The target is a bacterial DUF4296 domain-containing protein. The site considered here is a mostly helical surface that mixes hydrophobic and aromatic side chains with polar and charged ones, and the binder is a nanobody (VHH). All structures and outcomes below are computed, and none comes from a binding experiment.

Target sequence: MRKLVIFCTIFWLVSCAEEIIEKPENLIPQEQMTNIIYDMAVLNAANEINAQILSEYIKHPSEFIFKKYGIDSIQYVKSDLYYASIPEAYDKIYNSVKLLLDKEKAEIDEKRRQAADSARNQTVIKR

Starting nanobody: QVQLQESGGGLVQPGGSLRLSCAASGTISDISSLGWYRQAPGKERELVASIGLDVAPNYAESVEGRFTISRDNVKNTLYLQMNSLKPEDTAMYYCRDSKSNSWGQGTQVTVSS

Co-folded model of the target and the binder:
Amino acid sequence: MRKLVIFCTIFWLVSCAEEIIEKPENLIPQEQMTNIIYDMAVLNAANEINAQILSEYIKHPSEFIFKKYGIDSIQYVKSDLYYASIPEAYDKIYNSVKLLLDKEKAEIDEKRRQAADSARNQTVIKR
Amino acid sequence: QVQLQESGGGLVQPGGSLRLSCAASGTISDISSLGWYRQAPGKERELVASIGLDVAPNYAESVEGRFTISRDNVKNTLYLQMNSLKPEDTAMYYCRDSKSNSWGQGTQVTVSS
């Protein structure tokens, strides 16, 4: 009876590993995967602000990013699905992307405030 | 927690058209992408099209010019317009939200004469 339970447990483990969790031979490293998803999020935010201007410089935004990292779309999709099958790793990737976006947003806001103050001071001095 | 439900699959003749719908419930993260994937029997699951926060729509080469992905943010629904269908397009089609790694149950598309 204990031998049957052990056999059934082993069978369950094999079944769970079967379909999407095979590690790609050219797996994108986790840190690089984070940077790729971050760059996609930055381009999406730029597109929401001025899609007309962005489309003049970048016709295929995903292809632009993939060329930057020397990867292709199949490699990206297989790597994404692999990391997604490991919730702890996938959560770390997306949490890191969010932290990077929040940091960039805060830095841009501070630079905008400093530029507005400098422009005001410069205008007063000249006149 | 995101829940996804596909509809609109069916049997069509070569050259025909179908429109797939994916109704999403729950909150979709602003850093996530929505996509359509397909899997034919004995083949690996492949990305067909994606849209949303991954920038402009991205299409698999095999469907470019024939398929159009779109999103209705008011209805929280993702669409795939499939034109000029070929027997090679026969597969189970799945909707996915990347950040939550949520999948629908799939809708079957069969292209046969």

Residues are numbered sequentially along each chain, without an antibody numbering scheme. In the starting model, the binder's CDR1 lies against target A41, Y94 and V97, its CDR2 against P61 and S62, and its CDR3 against D80, L81, A84, Y90 and Y94. The framework also reaches target V77, K78 and L81. This design is the current lead at the outset, and each new design is made from the current lead and compared with it.

What happens when CDR2 receives V55T and A56G?

Prediction: The design scores below the current lead. Binder V55 and A56 both rest against target P61. After the substitutions the pose shifts, with T55 against target N44 and G56 only grazing it. Adding a hydroxyl and removing a methyl group may leave the loop less suited to a nonpolar proline ring. The starting design stays.

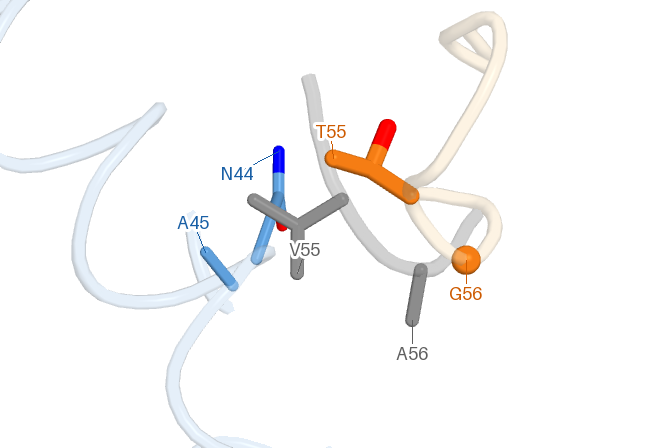
V55T and A56G near target N44 and A45, with the old binder laid onto the new pose; old side chains are gray, new ones orange and target residues blue. Only one of the repeated predictions is pictured each time, with dashes for its possible hydrogen bonds; the text counts only contacts that most of the models share.

How does the binder fare with I31F in CDR1 and D54G in CDR2?

Prediction: Predicted affinity decreases sharply, and no reliable pose emerges. Binder I31 sits against target A41, Y94 and V97, whereas D54 has no steady partner. A rigid ring may fit poorly in place of isoleucine, or glycine may loosen CDR2; the pair cannot separate these possibilities.

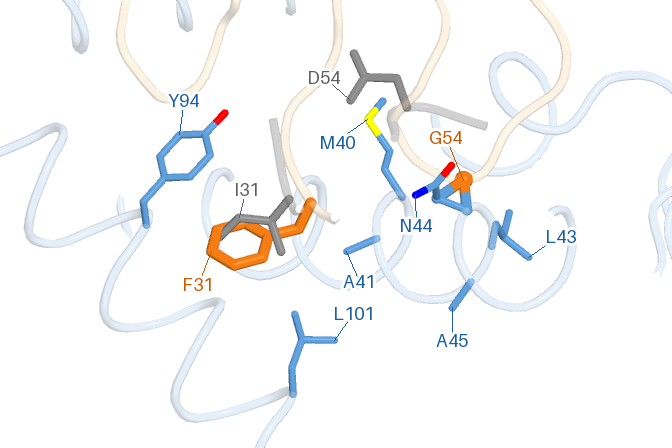
I31F and D54G with target M40, A41, L43, N44, A45, Y94 and L101.

What do G52Y and L53I do in CDR2?

Prediction: This is a poorer predicted binder. Both original residues only brush target N44. The new Y52 lies against target M40, and the backbone of binder I53 hydrogen-bonds to N44. These added contacts do not explain the decline, and neither substitution is kept.

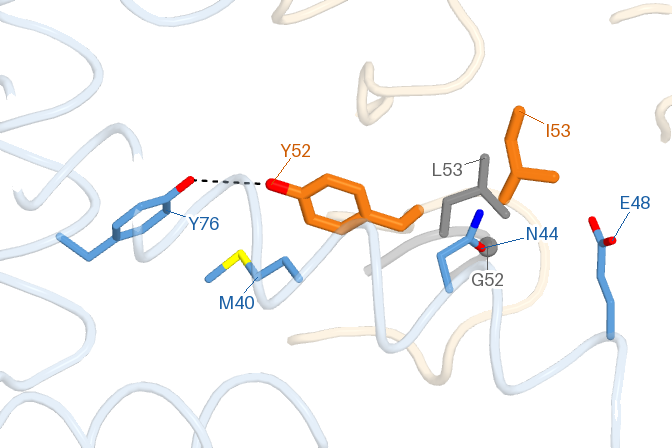
G52Y and L53I with target M40, N44, E48 and Y76.

What is the effect of S98R in CDR3?

Prediction: The modelled interface deteriorates greatly. Binder S98 hydrogen-bonds to target Y94 and, through its backbone, to Y90. With arginine, the binder has no dependable placement. A long, charged side chain probably needs more room than these tyrosines leave.

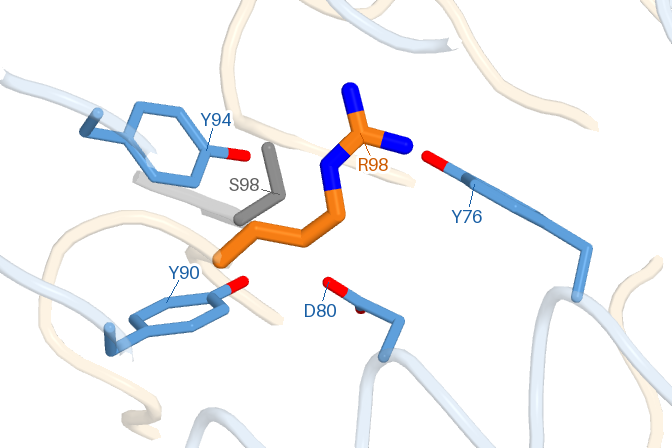
S98R with target Y76, D80, Y90 and Y94.

How does N101D, also in CDR3, compare?

Prediction: It scores far below the current lead, and its pose is uncertain. Binder N101 rests on target A84 and hydrogen-bonds to its backbone. Aspartate is similar in size but lacks the amide donor and carries a negative charge, which may be unwelcome at this helix surface.

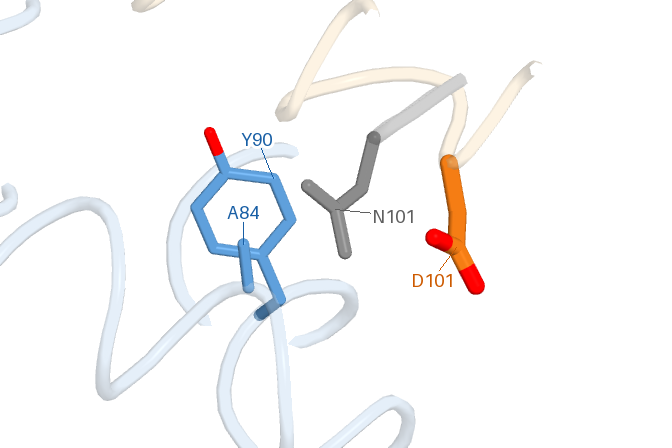
N101D with target A84 and Y90.

What follows from G52F and A56I in CDR2?

Prediction: Predicted affinity increases. Where glycine hardly reaches target N44, F52 settles against M40 and A41. Binder I56 keeps alanine's contact with target P61 and adds M40, L43 and S62. Larger nonpolar side chains plausibly cover this hydrophobic patch more fully, although the credit belongs to the pair.

Nearby, binder V55 trades target P61 for N47, the P57 backbone hydrogen-bonds to target S62, and N58 bonds to target S73. Binder N101 loses its bond to target A84, so that bond appears dispensable here. The design becomes the current lead.

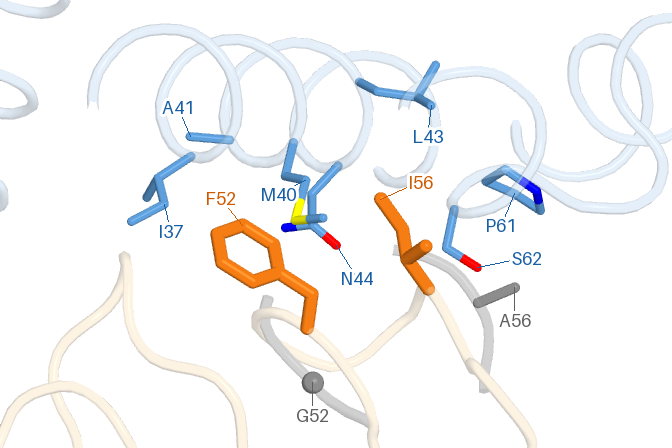
A56I and G52F with target I37, M40, A41, L43, N44, P61 and S62.

With F52 and I56 in place, what does I31M do in CDR1?

Prediction: It is expected to reduce affinity greatly. Binder I31 now nestles against target Y94, V97 and K98, while the methionine version cannot be placed reliably. Both residues are hydrophobic, so the compact, branched shape of isoleucine may be what counts.

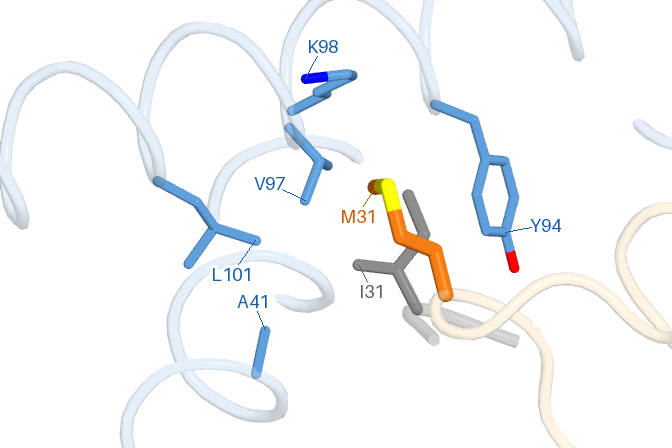
I31M with target A41, Y94, V97, K98 and L101.

What comes of pairing F52L in CDR2 with R96S in CDR3?

Prediction: The design is a much poorer predicted binder, with no trustworthy pose. Binder F52 covers target M40 and A41. R96 forms a salt bridge with target D80, leans on L81 and hydrogen-bonds to Y90. Leucine offers less surface than phenylalanine, and serine lacks arginine's reach and charge, so either could be responsible.

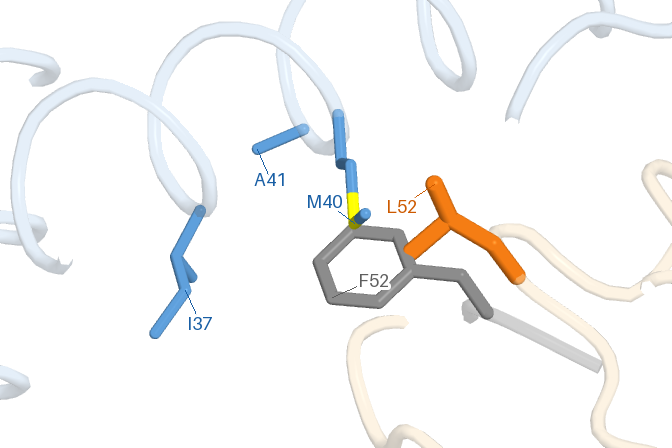
F52L, with the variant laid onto the earlier design's pose, beside target I37, M40 and A41.

How do L53F in CDR2 and R96Y in CDR3 affect the complex?

Prediction: The modelled interface deteriorates severely, leaving the binder's position unresolved. Binder L53 lies against target A41 and N44, where a ring might be awkward. Tyrosine at 96 is large and can hydrogen-bond, but it cannot replace the salt bridge to target D80. The two effects remain entangled.

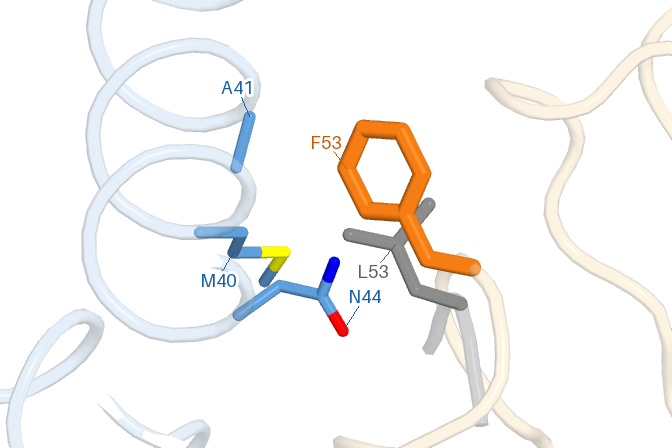
L53F with target M40, A41 and N44.

What if CDR1 takes I31Y and CDR2 takes F52Y?

Prediction: Predicted affinity decreases markedly, though a pose is retained. Binder Y31 keeps target Y94 and K98 but exchanges V97 for L101. Y52 keeps target M40 and exchanges A41 for N44. Binder I56 moves from target S62 to N47, and the hydrogen bonds from P57 and N58 to target S62 and S73 disappear. Accommodating the tyrosines may pull CDR2 away from those partners.

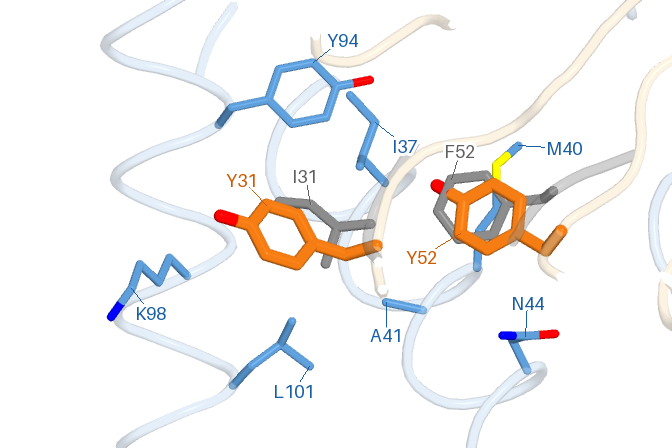
I31Y and F52Y with target I37, M40, A41, N44, Y94, K98 and L101.

Where does K99Q in CDR3 leave the design?

Prediction: It scores far below the current lead and has no settled pose. Binder K99 lies against target Y94. Glutamine is shorter and neutral, so it may miss either lysine's long nonpolar stem or its positive charge; the contact alone does not say which.

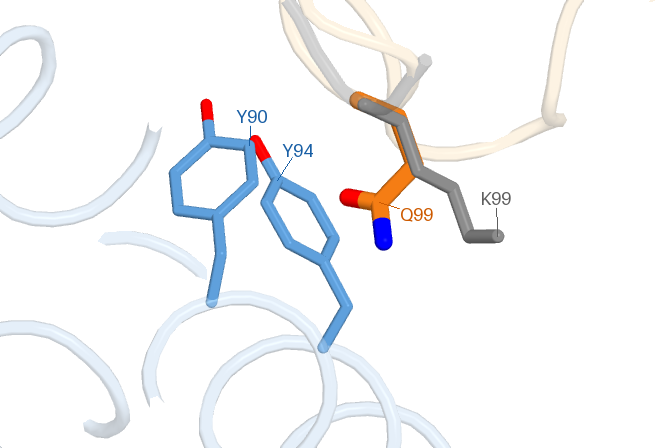
K99Q, with the variant laid onto the earlier design's pose, beside target Y90 and Y94.

What does R96S in CDR3 do on its own?

Prediction: Predicted affinity decreases steeply, and the placement is again unreliable. Serine is too short to reproduce arginine's contacts with target D80, L81 and Y90. This substitution is enough to cause a large loss, so its earlier pairing with F52L says little about leucine at 52.

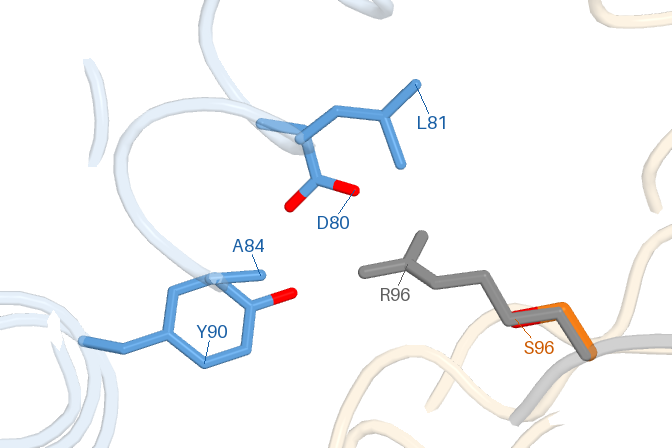
R96S, with the variant laid onto the earlier design's pose, beside target D80, L81, A84 and Y90.

What is the result of P57L in CDR2?

Prediction: The modelled interface improves, and the pose shifts. Binder P57 makes a backbone hydrogen bond to target S62, whereas L57 lies against target I37 and A41 and makes its backbone bond to N44. Replacing proline frees the backbone and supplies a longer hydrophobic side chain, which may together permit the new fit.

Binder I31 leaves target Y94 for Y90 and D91, gaining a backbone hydrogen bond to Y90. F52 leaves target M40 and now sits against Y94, V97, K98 and L101, while L53 loses target N44. This design becomes the current lead, carrying G52F, A56I and P57L.

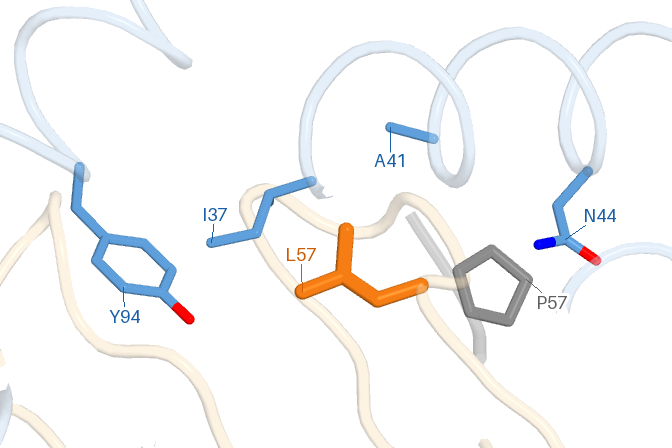
P57L, with the old binder laid onto the new pose, beside target I37, A41, N44 and Y94.

How does this new lead respond to S98T and N101I in CDR3?

Prediction: The result is a far poorer predicted binder whose pose cannot be trusted. Binder S98 now rests against target Y90, and N101 only skims A84 and S85. Both replacements branch close to the backbone and could crowd the loop or alter its shape, but neither can be blamed individually.

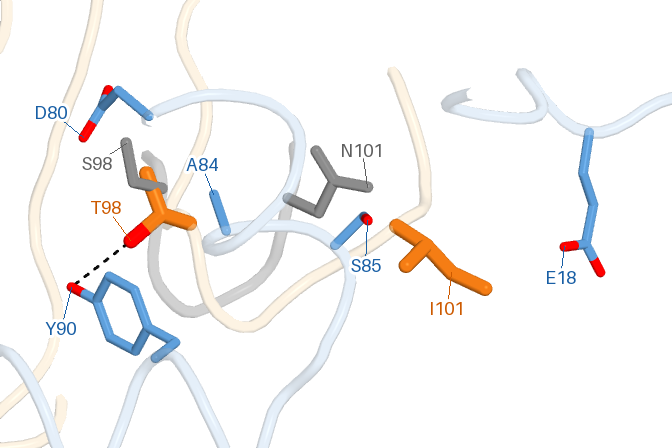
S98T and N101I with target E18, D80, A84, S85 and Y90.

What happens with S33R in CDR1 and L57Y in CDR2?

Prediction: The pair is expected to reduce affinity sharply, and no convincing complex forms in the model. Binder S33 touches target Y94 and hydrogen-bonds to Y90 through its backbone, while L57 fits against target I37 and A41. Both replacements are larger and more demanding of space, so either site may become overcrowded.

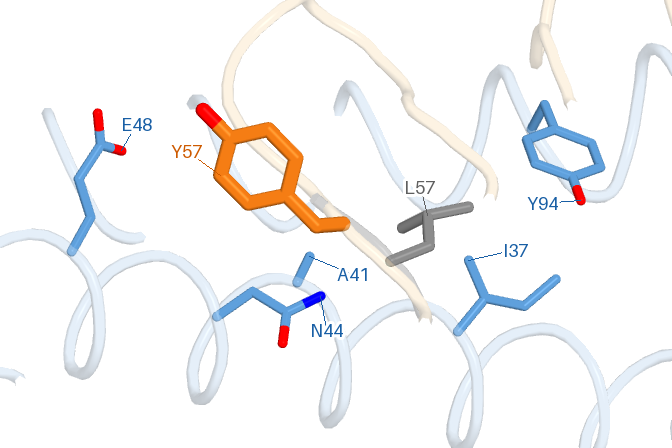
L57Y with target I37, A41, N44, E48 and Y94.

What about S33A in CDR1?

Prediction: It scores far below the current lead. The pose shifts, and binder A33 meets target Y57 in place of Y90 and Y94. Alanine could still make serine's backbone hydrogen bond, so the contacts do not fully explain the loss. Since it is smaller, crowding is unlikely; the serine hydroxyl may help shape the loop.

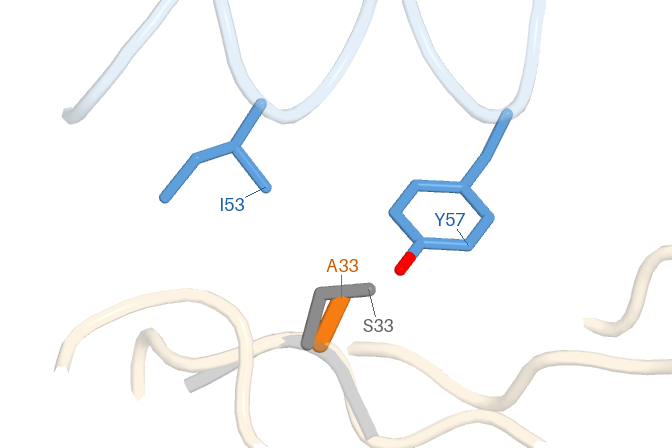
S33A, with the old binder laid onto the new pose, beside target I53 and Y57.

How do I56V in CDR2 and S98F in CDR3 fare together?

Prediction: The modelled interface deteriorates greatly, and the pose becomes uncertain. Binder I56 lies against target N44, and S98 against target Y90. Valine removes just one carbon, while phenylalanine adds a whole ring. The ring is the likelier problem given the earlier result with arginine, though this design does not isolate it.

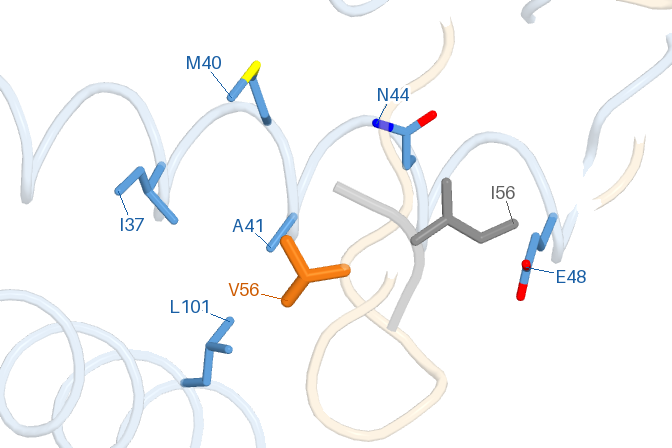
I56V, with the variant laid onto the earlier design's pose, beside target I37, M40, A41, N44, E48 and L101.

What is the outcome of F52W and L57R in CDR2?

Prediction: Predicted affinity decreases substantially. Binder W52 keeps target Y94 and V97 and gains I37, but loses phenylalanine's contacts with K98 and L101. R57 gives up leucine's hold on target I37 and A41 and its backbone bond to N44, making only glancing contact with N44, E48 and S62.

Binder I56 gains target A41, but V55 loses it, I31 loses target N95, and S33 loses target Y94. A charged side chain seems ill suited to leucine's nonpolar seat, though the larger ring at 52 may also contribute.

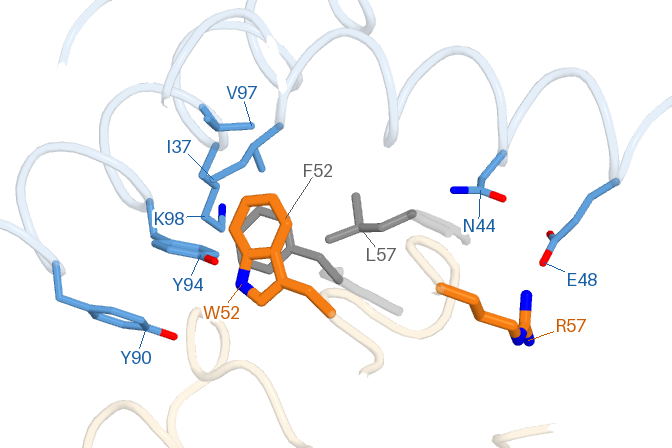
F52W and L57R with target I37, N44, E48, Y90, Y94, V97 and K98.

What does S98L do in CDR3?

Prediction: This is a much poorer predicted binder. Serine sits against target Y90, and leucine yields no reliable arrangement. Every replacement tried at binder position 98 is larger than serine, and the two tested alone, one charged and one nonpolar, both score far lower. Limited room is the simplest inference.

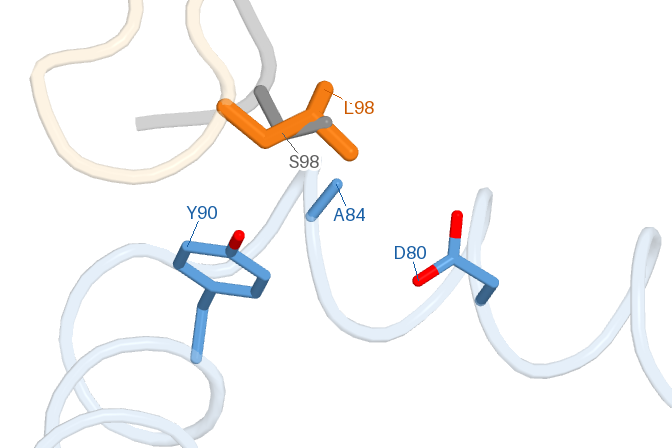
S98L with target D80, A84 and Y90.

The best design overall carries G52F, A56I and P57L. It scores far above the starting nanobody, and its interface is predicted with confidence.

Final nanobody: QVQLQESGGGLVQPGGSLRLSCAASGTISDISSLGWYRQAPGKERELVASIFLDVILNYAESVEGRFTISRDNVKNTLYLQMNSLKPEDTAMYYCRDSKSNSWGQGTQVTVSS

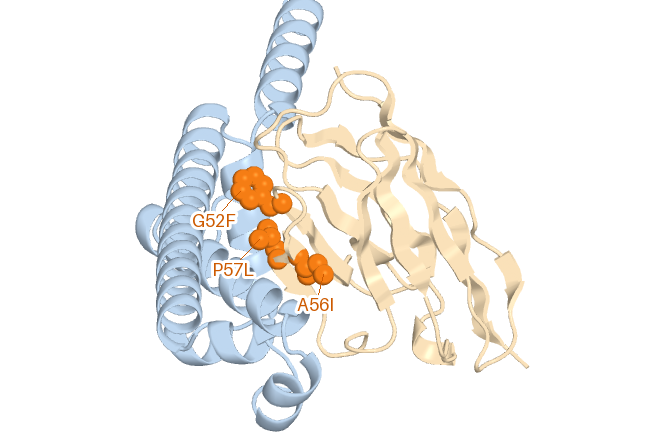
The whole final complex, with the target pale blue, the binder pale orange and the side chains that differ from the start shown as orange spheres.

Against this target, the predictions favor a hydrophobic CDR2. Binder F52 covers target Y94, V97, K98 and L101, L57 covers I37 and A41, and I56 lies against N44, which also hydrogen-bonds to the L57 backbone. Binder L53 and V55 add contacts with target K98 and A41. Of the three retained substitutions, only P57L has its predicted benefit shown alone.

Around target Y90 and Y94, the predictions favor keeping the binder's original residues: branched I31, small polar S33 and S98, and long, positive K99, which finally forms a salt bridge with target D91. R96 is also favored, although its replacements are tested only in the earlier pose; in the final model it rests on target L81 without the D80 salt bridge. Framework L47 and W103 complete the nonpolar contact at target V77 and L81.

The predictions argue against enlarging binder position 98, putting methionine at 31, removing the hydroxyl at 33, shortening and neutralizing 96 or 99, or adding a negative charge at 101. Rings at 31, tyrosine or tryptophan at 52, and tyrosine or arginine at 57 also appear only in poorer predicted binders, but always alongside another substitution, so the case against each is less certain.